# Editing a nanobody against a Rieske domain-containing protein

An arginine on a helix of the target, a Rieske domain-containing protein from Cytophagales, is the most distinctive residue of this binding site. Its long side chain offers a surface for packing, a positive charge and several hydrogen-bond donors. Beside it lie strands with backbone groups available for pairing.

Target sequence: MKSFKLFDSKNELLERMGVNERSIVRIGDHRICLVLNAGEFHAFDHLCPHNQHSLFEGTINYKNEVVCPLHSYRFSLKDGSECEQRTKPLRIHALKIENDGVFLQVND

Starting nanobody (VHH) sequence: QLQLVESGGGLVQAGGSLRLSCTASGSTYQMGWFRQGPGKEREFVAYIRVRSGSTYYADSVKGRFTISRDNAKNTLYLQMNSLKSEDTAVYYCAAETPYEIGYAVWGKGTRVTVSS

Here is the predicted structure of the unmutated complex.
């Protein structure tokens, strides 16, 4: 797991995300969705494992799953597992807000 | 579009010093240094927030490396002191863009070899 500092503070993060509450974090060619939903931050790979459709516009349901907009495949934000285990798991990352900054922990 | 060009790499003896430079073609919110040693994954070295000047370092380089920036020249520096063989790596400059958080733009890297 690699750690990347993104911001000096939570306030900087919130200012950058603005009212949209979702952004793309980019580490070279690796694109990660960062979403604020119901007061919690979620970070996950940009592309759906089923069909490579963008998850950027995907909703997060009451079971804490991101829903792919194309075919409604659902992926757990805890471990990335698809609800019926029909596909590879979605890679889930962690956003850590610390006294000395905001860090993205990338799960390779 | 933003471009980053590193320079200053070379061969240096253990205990020595080297200063890396990275020139950016435009403004950015943050910049950082990363490195990749032989047979290792790319790892974070140091970070600077452009406007505030605040810095952050990986534990492995704290006290030995200093990141700094000349805002007028859009140039990032990494002063590397007390070099060890473990510091041998290709060093990459990376920067955030206005559209994507993190480290979207990367230079091609500059090689640092620390000999004993």
């Amino acid at each position: 797991m690699k750690s990347f500092k993104l911001f000096d503070s939570k306030n900087e993060l919130l200012e950058r995300m603005g009212v949209n509450e979702r952004s793309i974090v980019r580490i070279g060619d690796h694109r990660i969705c960062l979403v604020l939903n119901a007061g919690e931050f979620h970070a996950f790979d940009h592309l759906c494992p089923h069909n490579q459709h963008s998850l950027f516009e995907g909703t997060i349901n009451y079971k804490n799953e991101v829903v792919c907009p194309l075919h409604s495949y659902r992926f757990s934000l805890k471990d990335g597992s698809e609800c019926e285990q029909r596909t590879k798991p979605l890679r889930i990352h962690a956003l850590k807000i610390e006294n000395d900054g905001v860090f993205l922990q990338v799960n390779d | 579009q933003l471009q980053l060009v590193e320079s200053g790499g070379g061969l240096v003896q253990a205990g020595g010093s080297l200063r890396l430079s990275c020139t950016a073609s435009g403004s950015t919110y943050q910049m950082g240094w990363f490195r990749q040693g032989p047979g290792k994954e790319r790892e974070f070295v140091a970070y600077i927030r452009v406007r505030s000047g605040s810095t952050y370092y990986a534990d492995s380089v704290k006290g030995r490396f200093t990141i700094s920036r000349d805002n007028a020249k859009n140039t990032l520096y990494l002063q590397m002191n007390s070099l060890k063989s473990e510091d041998t790596a290709v060093y990459y400059c990376a920067a955030e863009t206005p559209y994507e958080i993190g480290y979207a733009v990367w230079g091609k890297g500059t090689r640092v070899t620390v000999s004993s």

The structures and binding outcomes described here are all computed predictions, not measurements. Residues are numbered sequentially along each chain, without an antibody numbering scheme.

In the starting complex, target Arg16 meets the binder's Tyr29, Glu96 and Ile101 and the backbone of its long third binding loop. Binder Ile101 and Tyr103 pair, backbone to backbone, with the stretch around target Arg26, while binder Tyr47, Arg49, Ser54 and Tyr56 gather around target Lys5 and Asp8. Each trial applies script-chosen edits to the working design, the best design so far.

## Trial 1: Q30Y and E96A

Binder Gln30 only grazes target Lys5 and Leu6, while Glu96 forms a salt bridge with target Arg16. Here the two edits raise predicted binding, and both enter the working design.

Tyr30 lies against target Leu6 and Phe7 and hydrogen-bonds to the Leu6 backbone. Ala96 makes no lasting contact, and binder Glu100 loses its salt bridge to target Arg31. The added aromatic packing may outweigh the lost charge pairs, although the two edits cannot be judged separately.

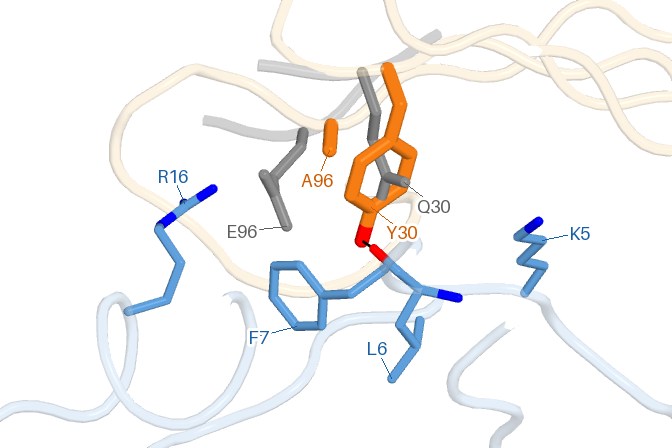
Q30Y and E96A, with old side chains in gray, new ones in orange, and target Lys5, Leu6, Phe7 and Arg16 in blue. These views use one predicted model apiece and draw its polar contacts as dashes; only those that persist from model to model count as bonds in the text.

## Trial 2: Y30D and Y103F

Binder Tyr30 covers target Leu6 and Phe7. Tyr103 rests on target Phe4, Lys5 and Leu6 and hydrogen-bonds to the Lys5 backbone. The predicted outcome for engagement of the target is a large loss, and neither edit is kept.

The variant cannot be placed reliably on the target. Aspartate brings a charge to a nonpolar patch, and phenylalanine lacks tyrosine's hydrogen-bonding hydroxyl, so either could be responsible.

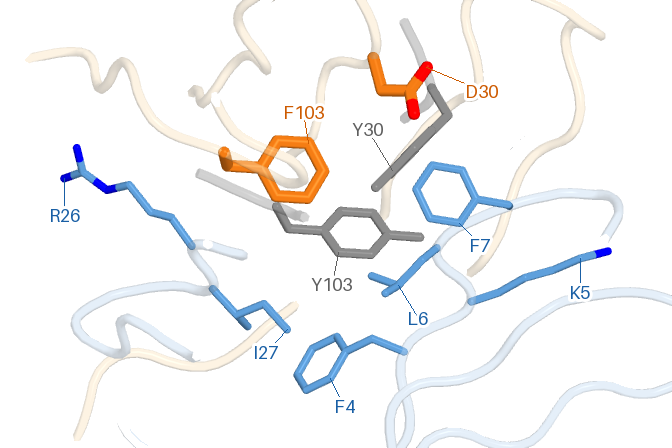
Y103F and Y30D with target Phe4, Lys5, Leu6, Phe7 and Arg26.

## Trial 3: Y30Q and Y47D

Binder Tyr30, on target Leu6 and Phe7, reverts to glutamine. Tyr47, which leans on target Lys5 and hydrogen-bonds to Asp8, becomes aspartate. The variant's modelled grip loosens, so the working design stands.

Both new side chains make only glancing contact, and binder Tyr103 loses its hold on target Lys5. New contacts from binder Arg49 to target Leu6 and Phe7 apparently do not make up for the missing rings. Asp47 may also be repelled by target Asp8.

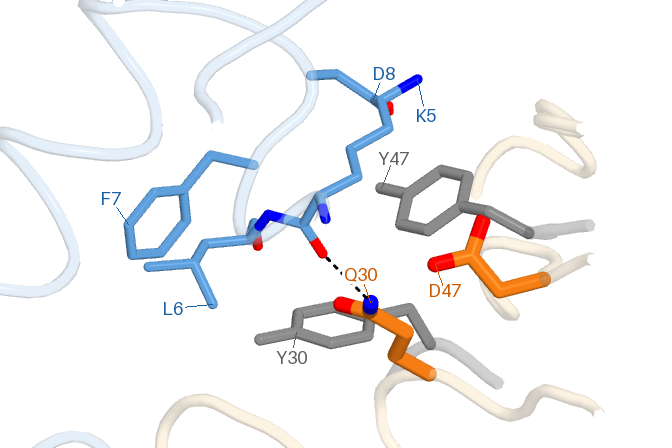
Y30Q and Y47D beside target Lys5, Leu6, Phe7 and Asp8.

## Trial 4: R49S, S52G and A96G

Binder Arg49 forms salt bridges with target Asp8 and Glu12, Ser52 brushes that same aspartate, and Ala96 has no stable partner. Here the three edits raise predicted binding and are carried forward together.

Ser49 scarcely reaches target Asp8, and neither glycine holds a contact. Elsewhere, binder Phe44, Glu100 and Trp106 gain packing on target Phe4, Arg26 and Ile27 respectively, while binder Tyr30 loses its hydrogen bond. Smaller side chains may let the binder settle differently, but no single edit can take the credit.

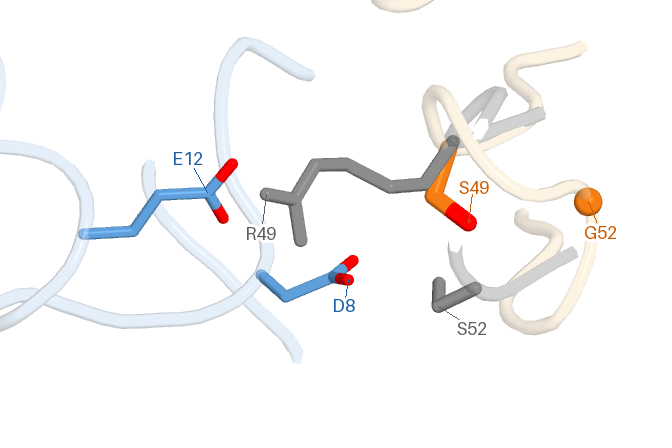
R49S and S52G with target Asp8 and Glu12.

## Trial 5: Y103Q

Binder Tyr103 sits against target Phe4 and Leu6, hydrogen-bonds to the Lys5 backbone, and pairs its own backbone with target Arg26 and Gly28. The computed result of Y103Q is a large loss of engagement, and tyrosine stays.

No convincing bound arrangement emerges. Glutamine could in principle make the same backbone bonds, which suggests that the ring's packing and the hydroxyl's reach are what anchor this loop.

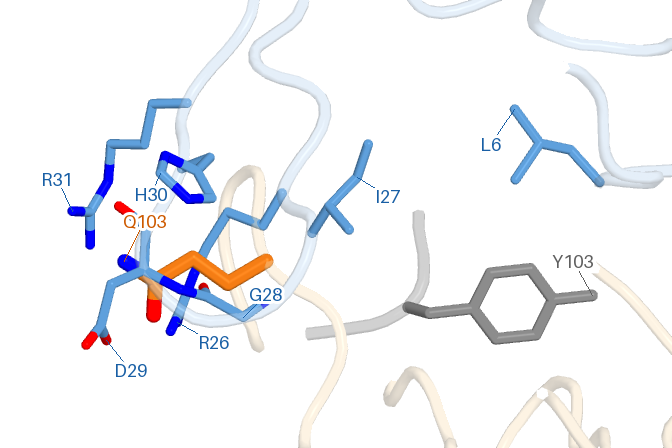
Y103Q laid onto the earlier design's pose, with target Leu6, Arg26, Ile27 and Gly28.

## Trial 6: I101Y, G102Q and A104E

Binder Ile101 nestles among target Phe7, Arg16 and Val25. Gly102 skims target Leu6, Val25 and Arg26, and Ala104 rests on that arginine. The variant's predicted grip loosens sharply, and the edits are dropped.

Its position on the target is uncertain. All three side chains grow where the loop runs close to a target strand, so crowding is plausible, whatever attraction Glu104 might have for target Arg26.

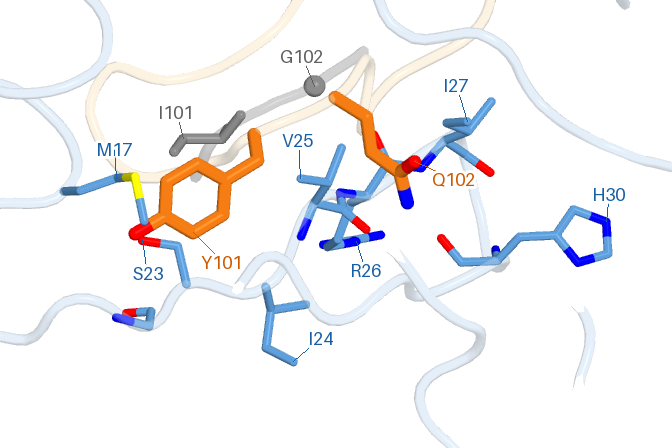
I101Y and G102Q superimposed on the earlier design's pose, with target Met17, Ile24, Val25, Arg26 and Ile27.

## Trial 7: P98Q and G102Q

Binder Pro98 lightly touches target Arg16, and Gly102 passes close to target Leu6, Val25 and Arg26. Here the two glutamines greatly lower expected binding and are not retained.

The prediction yields no dependable complex. Residues with little contact can still set a loop's shape: proline restricts the backbone, and glycine permits unusual angles and close approach. Losing either property could disturb the strand pairing.

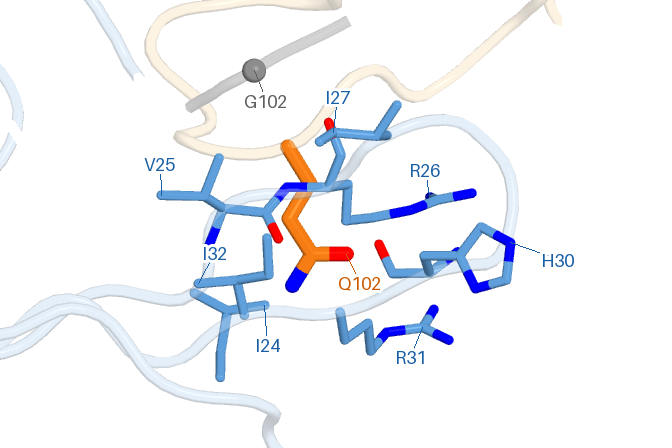
G102Q laid onto the earlier design's pose, near target Ile24, Val25, Arg26 and Ile27.

## Trial 8: S54F

Binder Ser54 hydrogen-bonds to target Asp8. The outcome of S54F for predicted engagement is a large loss, so serine remains.

The variant finds no well-defined docking position. Phenylalanine cannot donate a hydrogen bond to a carboxylate and needs much more room, so the lost bond, the bulk or both probably account for the result.

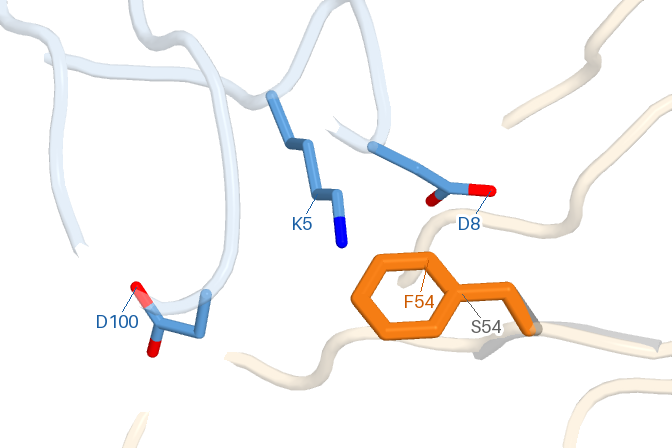
S54F placed on the earlier design's pose, with target Lys5, Asp8 and Asp100.

## Trial 9: Y47F, Y99P and I101L

Binder Tyr47 contacts target Lys5 and Asp8, Tyr99 grazes target Arg16, and Ile101 fits among target Phe7, Arg16 and Val25. The modelled grip of this variant is far looser, and the working design is unchanged.

There is no trustworthy structure from which to read new contacts. The missing hydroxyl, proline's constraint on the loop and leucine's different branching are all possible causes.

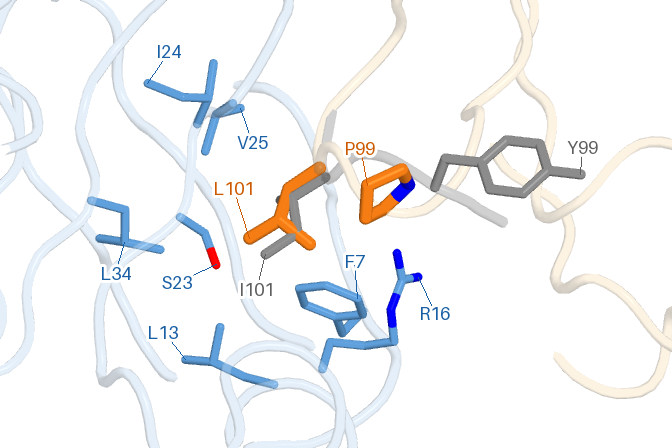
I101L and Y99P with target Phe7, Leu13, Arg16 and Val25.

## Trial 10: Y47N

Binder Tyr47 lies along target Lys5 and hydrogen-bonds to Asp8. Here Y47N lowers predicted binding substantially and is discarded.

Asn47 still touches target Lys5 but makes no bond to Asp8. Binder Phe44, Tyr103 and Trp106 lose packing on target Phe4, Leu6 and Ile27, although binder Tyr30 gains hydrogen bonds to target Glu12 and the Asp8 backbone. Tyrosine's length seems to let it span two partners and help seat the wider interface.

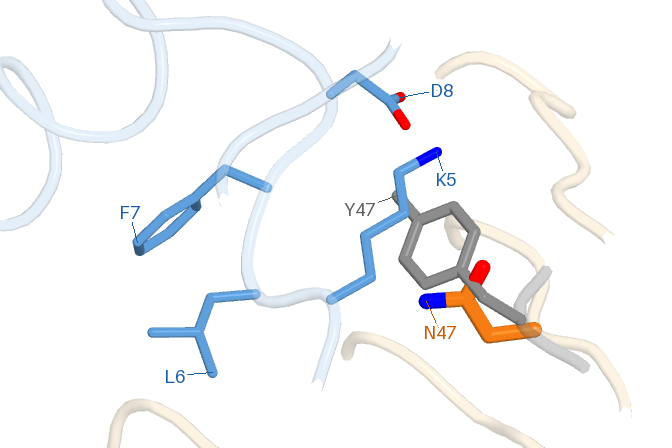
Y47N beside target Lys5, Leu6, Phe7 and Asp8.

## Trial 11: Y29D and E100S

Binder Tyr29 presses on target Arg16. Glu100 bonds to that arginine through its backbone and makes both packing contact and a salt bridge with target Arg26. The computed outcome is a large loss of engagement, and neither edit survives.

The binder adopts a different pose, with Asp29 forming a salt bridge to target Lys10 and touching Leu14, and the Ser100 backbone bonding to the same lysine. Removing side-chain contacts with both arginines may leave the original arrangement too poorly supported.

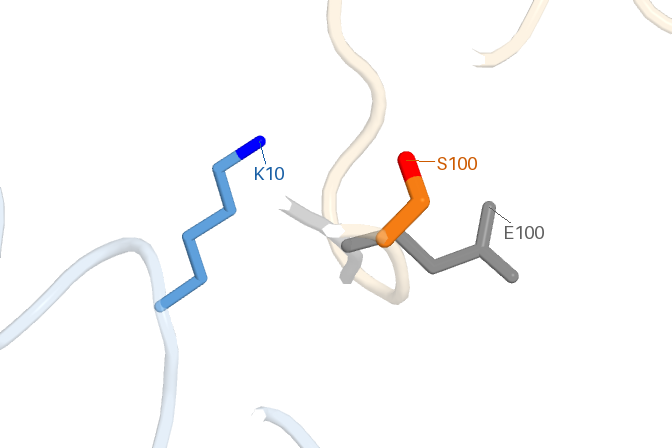
E100S near target Lys10, with the old binder laid onto the new pose.

## Trial 12: Y29F, Y47F and Y99D

Binder Tyr29 packs against target Arg16, which Tyr99 only brushes, and Tyr47 spans target Lys5 and Asp8. The variant's predicted grip loosens greatly, so all three tyrosines stay.

Phe29 and Asp99 hardly touch target Arg16, and Phe47 keeps its packing on target Lys5 without the bond to Asp8. Binder Tyr30 and Phe44 also lose contact with target Phe7 and Phe4. The hydroxyl of Tyr47 may matter, in keeping with Y47N, but this trial does not isolate it.

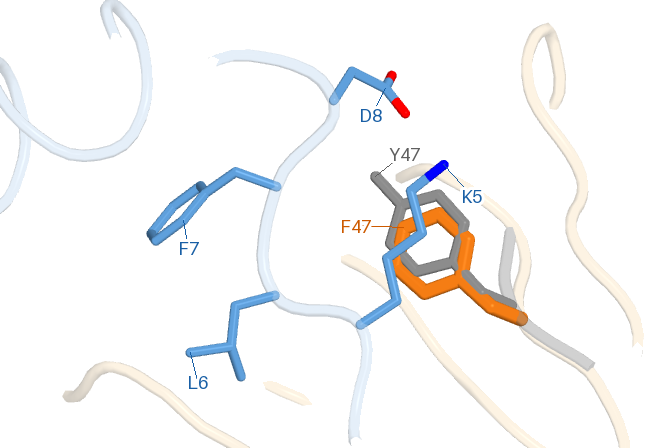
Y47F with target Lys5, Leu6, Phe7 and Asp8.

## Trial 13: I101W and A104T

Binder Ile101 occupies the space between target Phe7, Arg16 and Val25, and Ala104 adjoins target Arg26. Here the pair sharply lowers modelled binding and is set aside.

No reliable pose results. Tryptophan may be too large for this space, though the leucine variant also fares badly, so shape could matter as well as size. Threonine may add crowding of its own.

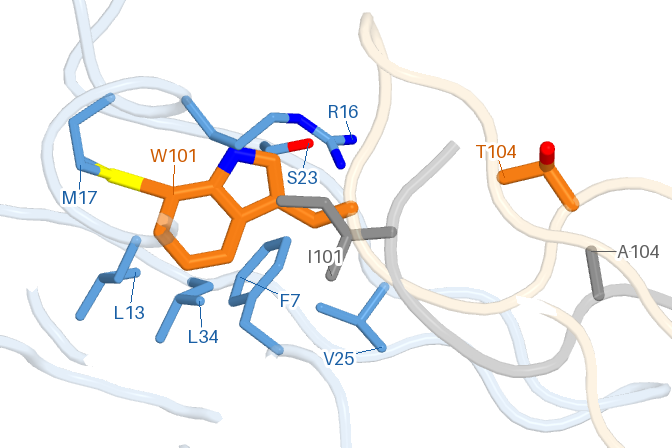
I101W and A104T with target Phe7, Leu13, Arg16, Met17 and Val25.

## Trial 14: Y30F, Y47D and Y56Q

Binder Tyr30 covers target Leu6 and Phe7, Tyr47 meets target Lys5 and Asp8, and Tyr56 lies on target Lys5 and Phe103. The predicted effect on engagement is a large loss, and the edits are not adopted.

The bound arrangement is unresolved. Both rings that flank target Lys5 are gone, and an acid is introduced near target Asp8. These seem likelier causes than the milder Y30F.

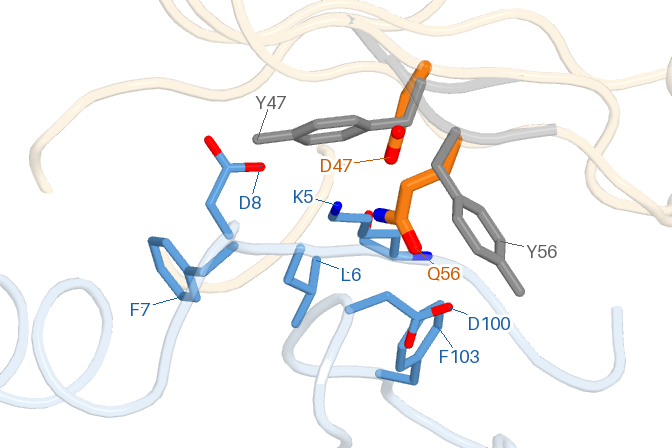
Y56Q and Y47D laid onto the earlier design's pose, with target Lys5, Asp8, Asp100 and Phe103.

## Trial 15: T97L, I101V and G102Y

The backbone of binder Thr97 bonds to target Arg16, Ile101 contacts target Phe7, Arg16 and Val25, and Gly102 skirts the target strand at Val25 and Arg26. The variant's expected grip is much weaker, leaving the working design as it is.

The complex cannot be modelled with confidence. Valine may underfill the space that isoleucine occupies, and tyrosine, like glutamine before it, may not fit in place of glycine.

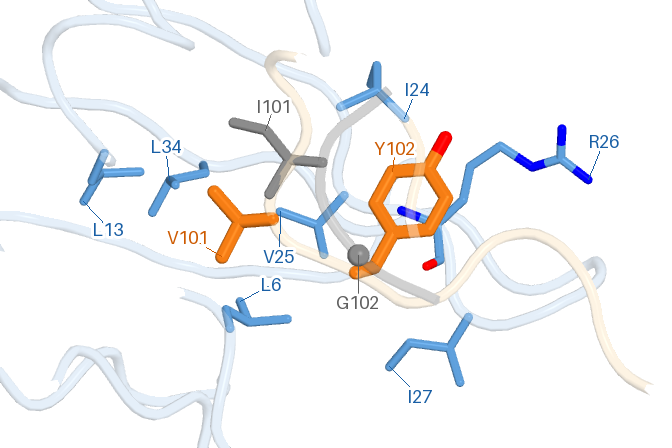
I101V and G102Y superimposed on the earlier design's pose, with target Leu6, Ile24, Val25 and Arg26.

## Trial 16: G96A

Binder Gly96 has no persistent contact with the target. Here G96A raises predicted binding and joins the working design.

Ala96 has no steady partner either, and binder Trp106 loses its packing on target Ile27, so the contacts do not explain the gain. Alanine may steady the base of the loop by limiting backbone freedom. This suggests that the gain in trial 4 comes from R49S, S52G or both, in spite of A96G.

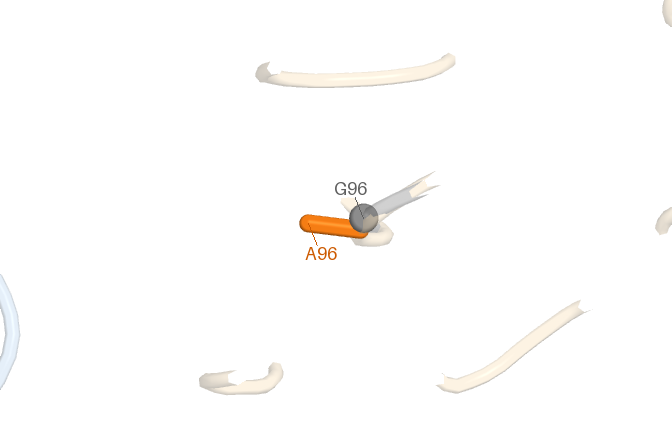
G96A, with no target residue close enough to be drawn.

## The final design

The best design overall carries Q30Y, R49S, S52G and E96A. It is predicted to bind far better than the starting nanobody, and its interface is modelled with confidence.

Final sequence: QLQLVESGGGLVQAGGSLRLSCTASGSTYYMGWFRQGPGKEREFVAYISVRGGSTYYADSVKGRFTISRDNAKNTLYLQMNSLKSEDTAVYYCAAATPYEIGYAVWGKGTRVTVSS

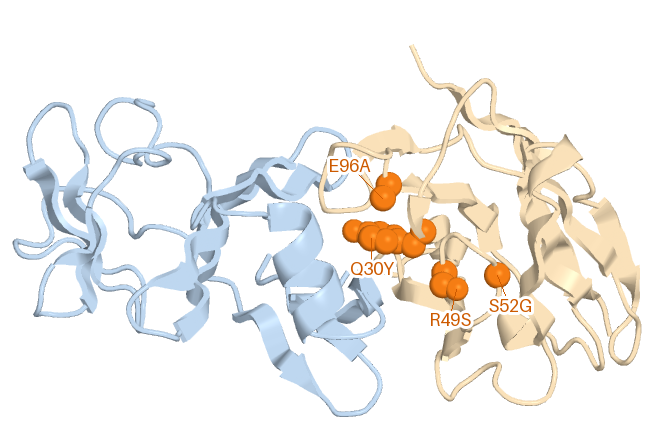
The whole final complex, with the target in pale blue, the binder in pale orange and side chains that differ from the start as orange spheres.

## What this target wants from a binder

The predictions favor a loop that offers backbone hydrogen bonds to target Arg16 and pairs with the backbone of target Arg26 and Gly28. Within it, binder Tyr103 supplies a ring for target Phe4 and Leu6, Ile101 a branched nonpolar side chain for target Phe7 and Val25, and Glu100 a negative charge for target Arg26. Small residues appear to suit binder positions 102 and 104, and alanine is preferred to glycine at 96.

Outside that loop, they favor binder Tyr29 against target Arg16, Tyr30 over target Leu6 and Phe7, and Tyr47 and Tyr56 around target Lys5. Target Asp8 is well served by the neutral hydroxyls of binder Tyr47 and Ser54, with small residues nearby at 49 and 52. Salt bridges from binder positions 49 and 96 are dispensable.

Single edits argue most directly against shortening binder Tyr47 or Tyr103 to an amide and against a bulky nonpolar ring in place of Ser54. Combined edits argue, less directly, against reshaping Ile101, enlarging Gly102 or putting acids in place of the interface tyrosines.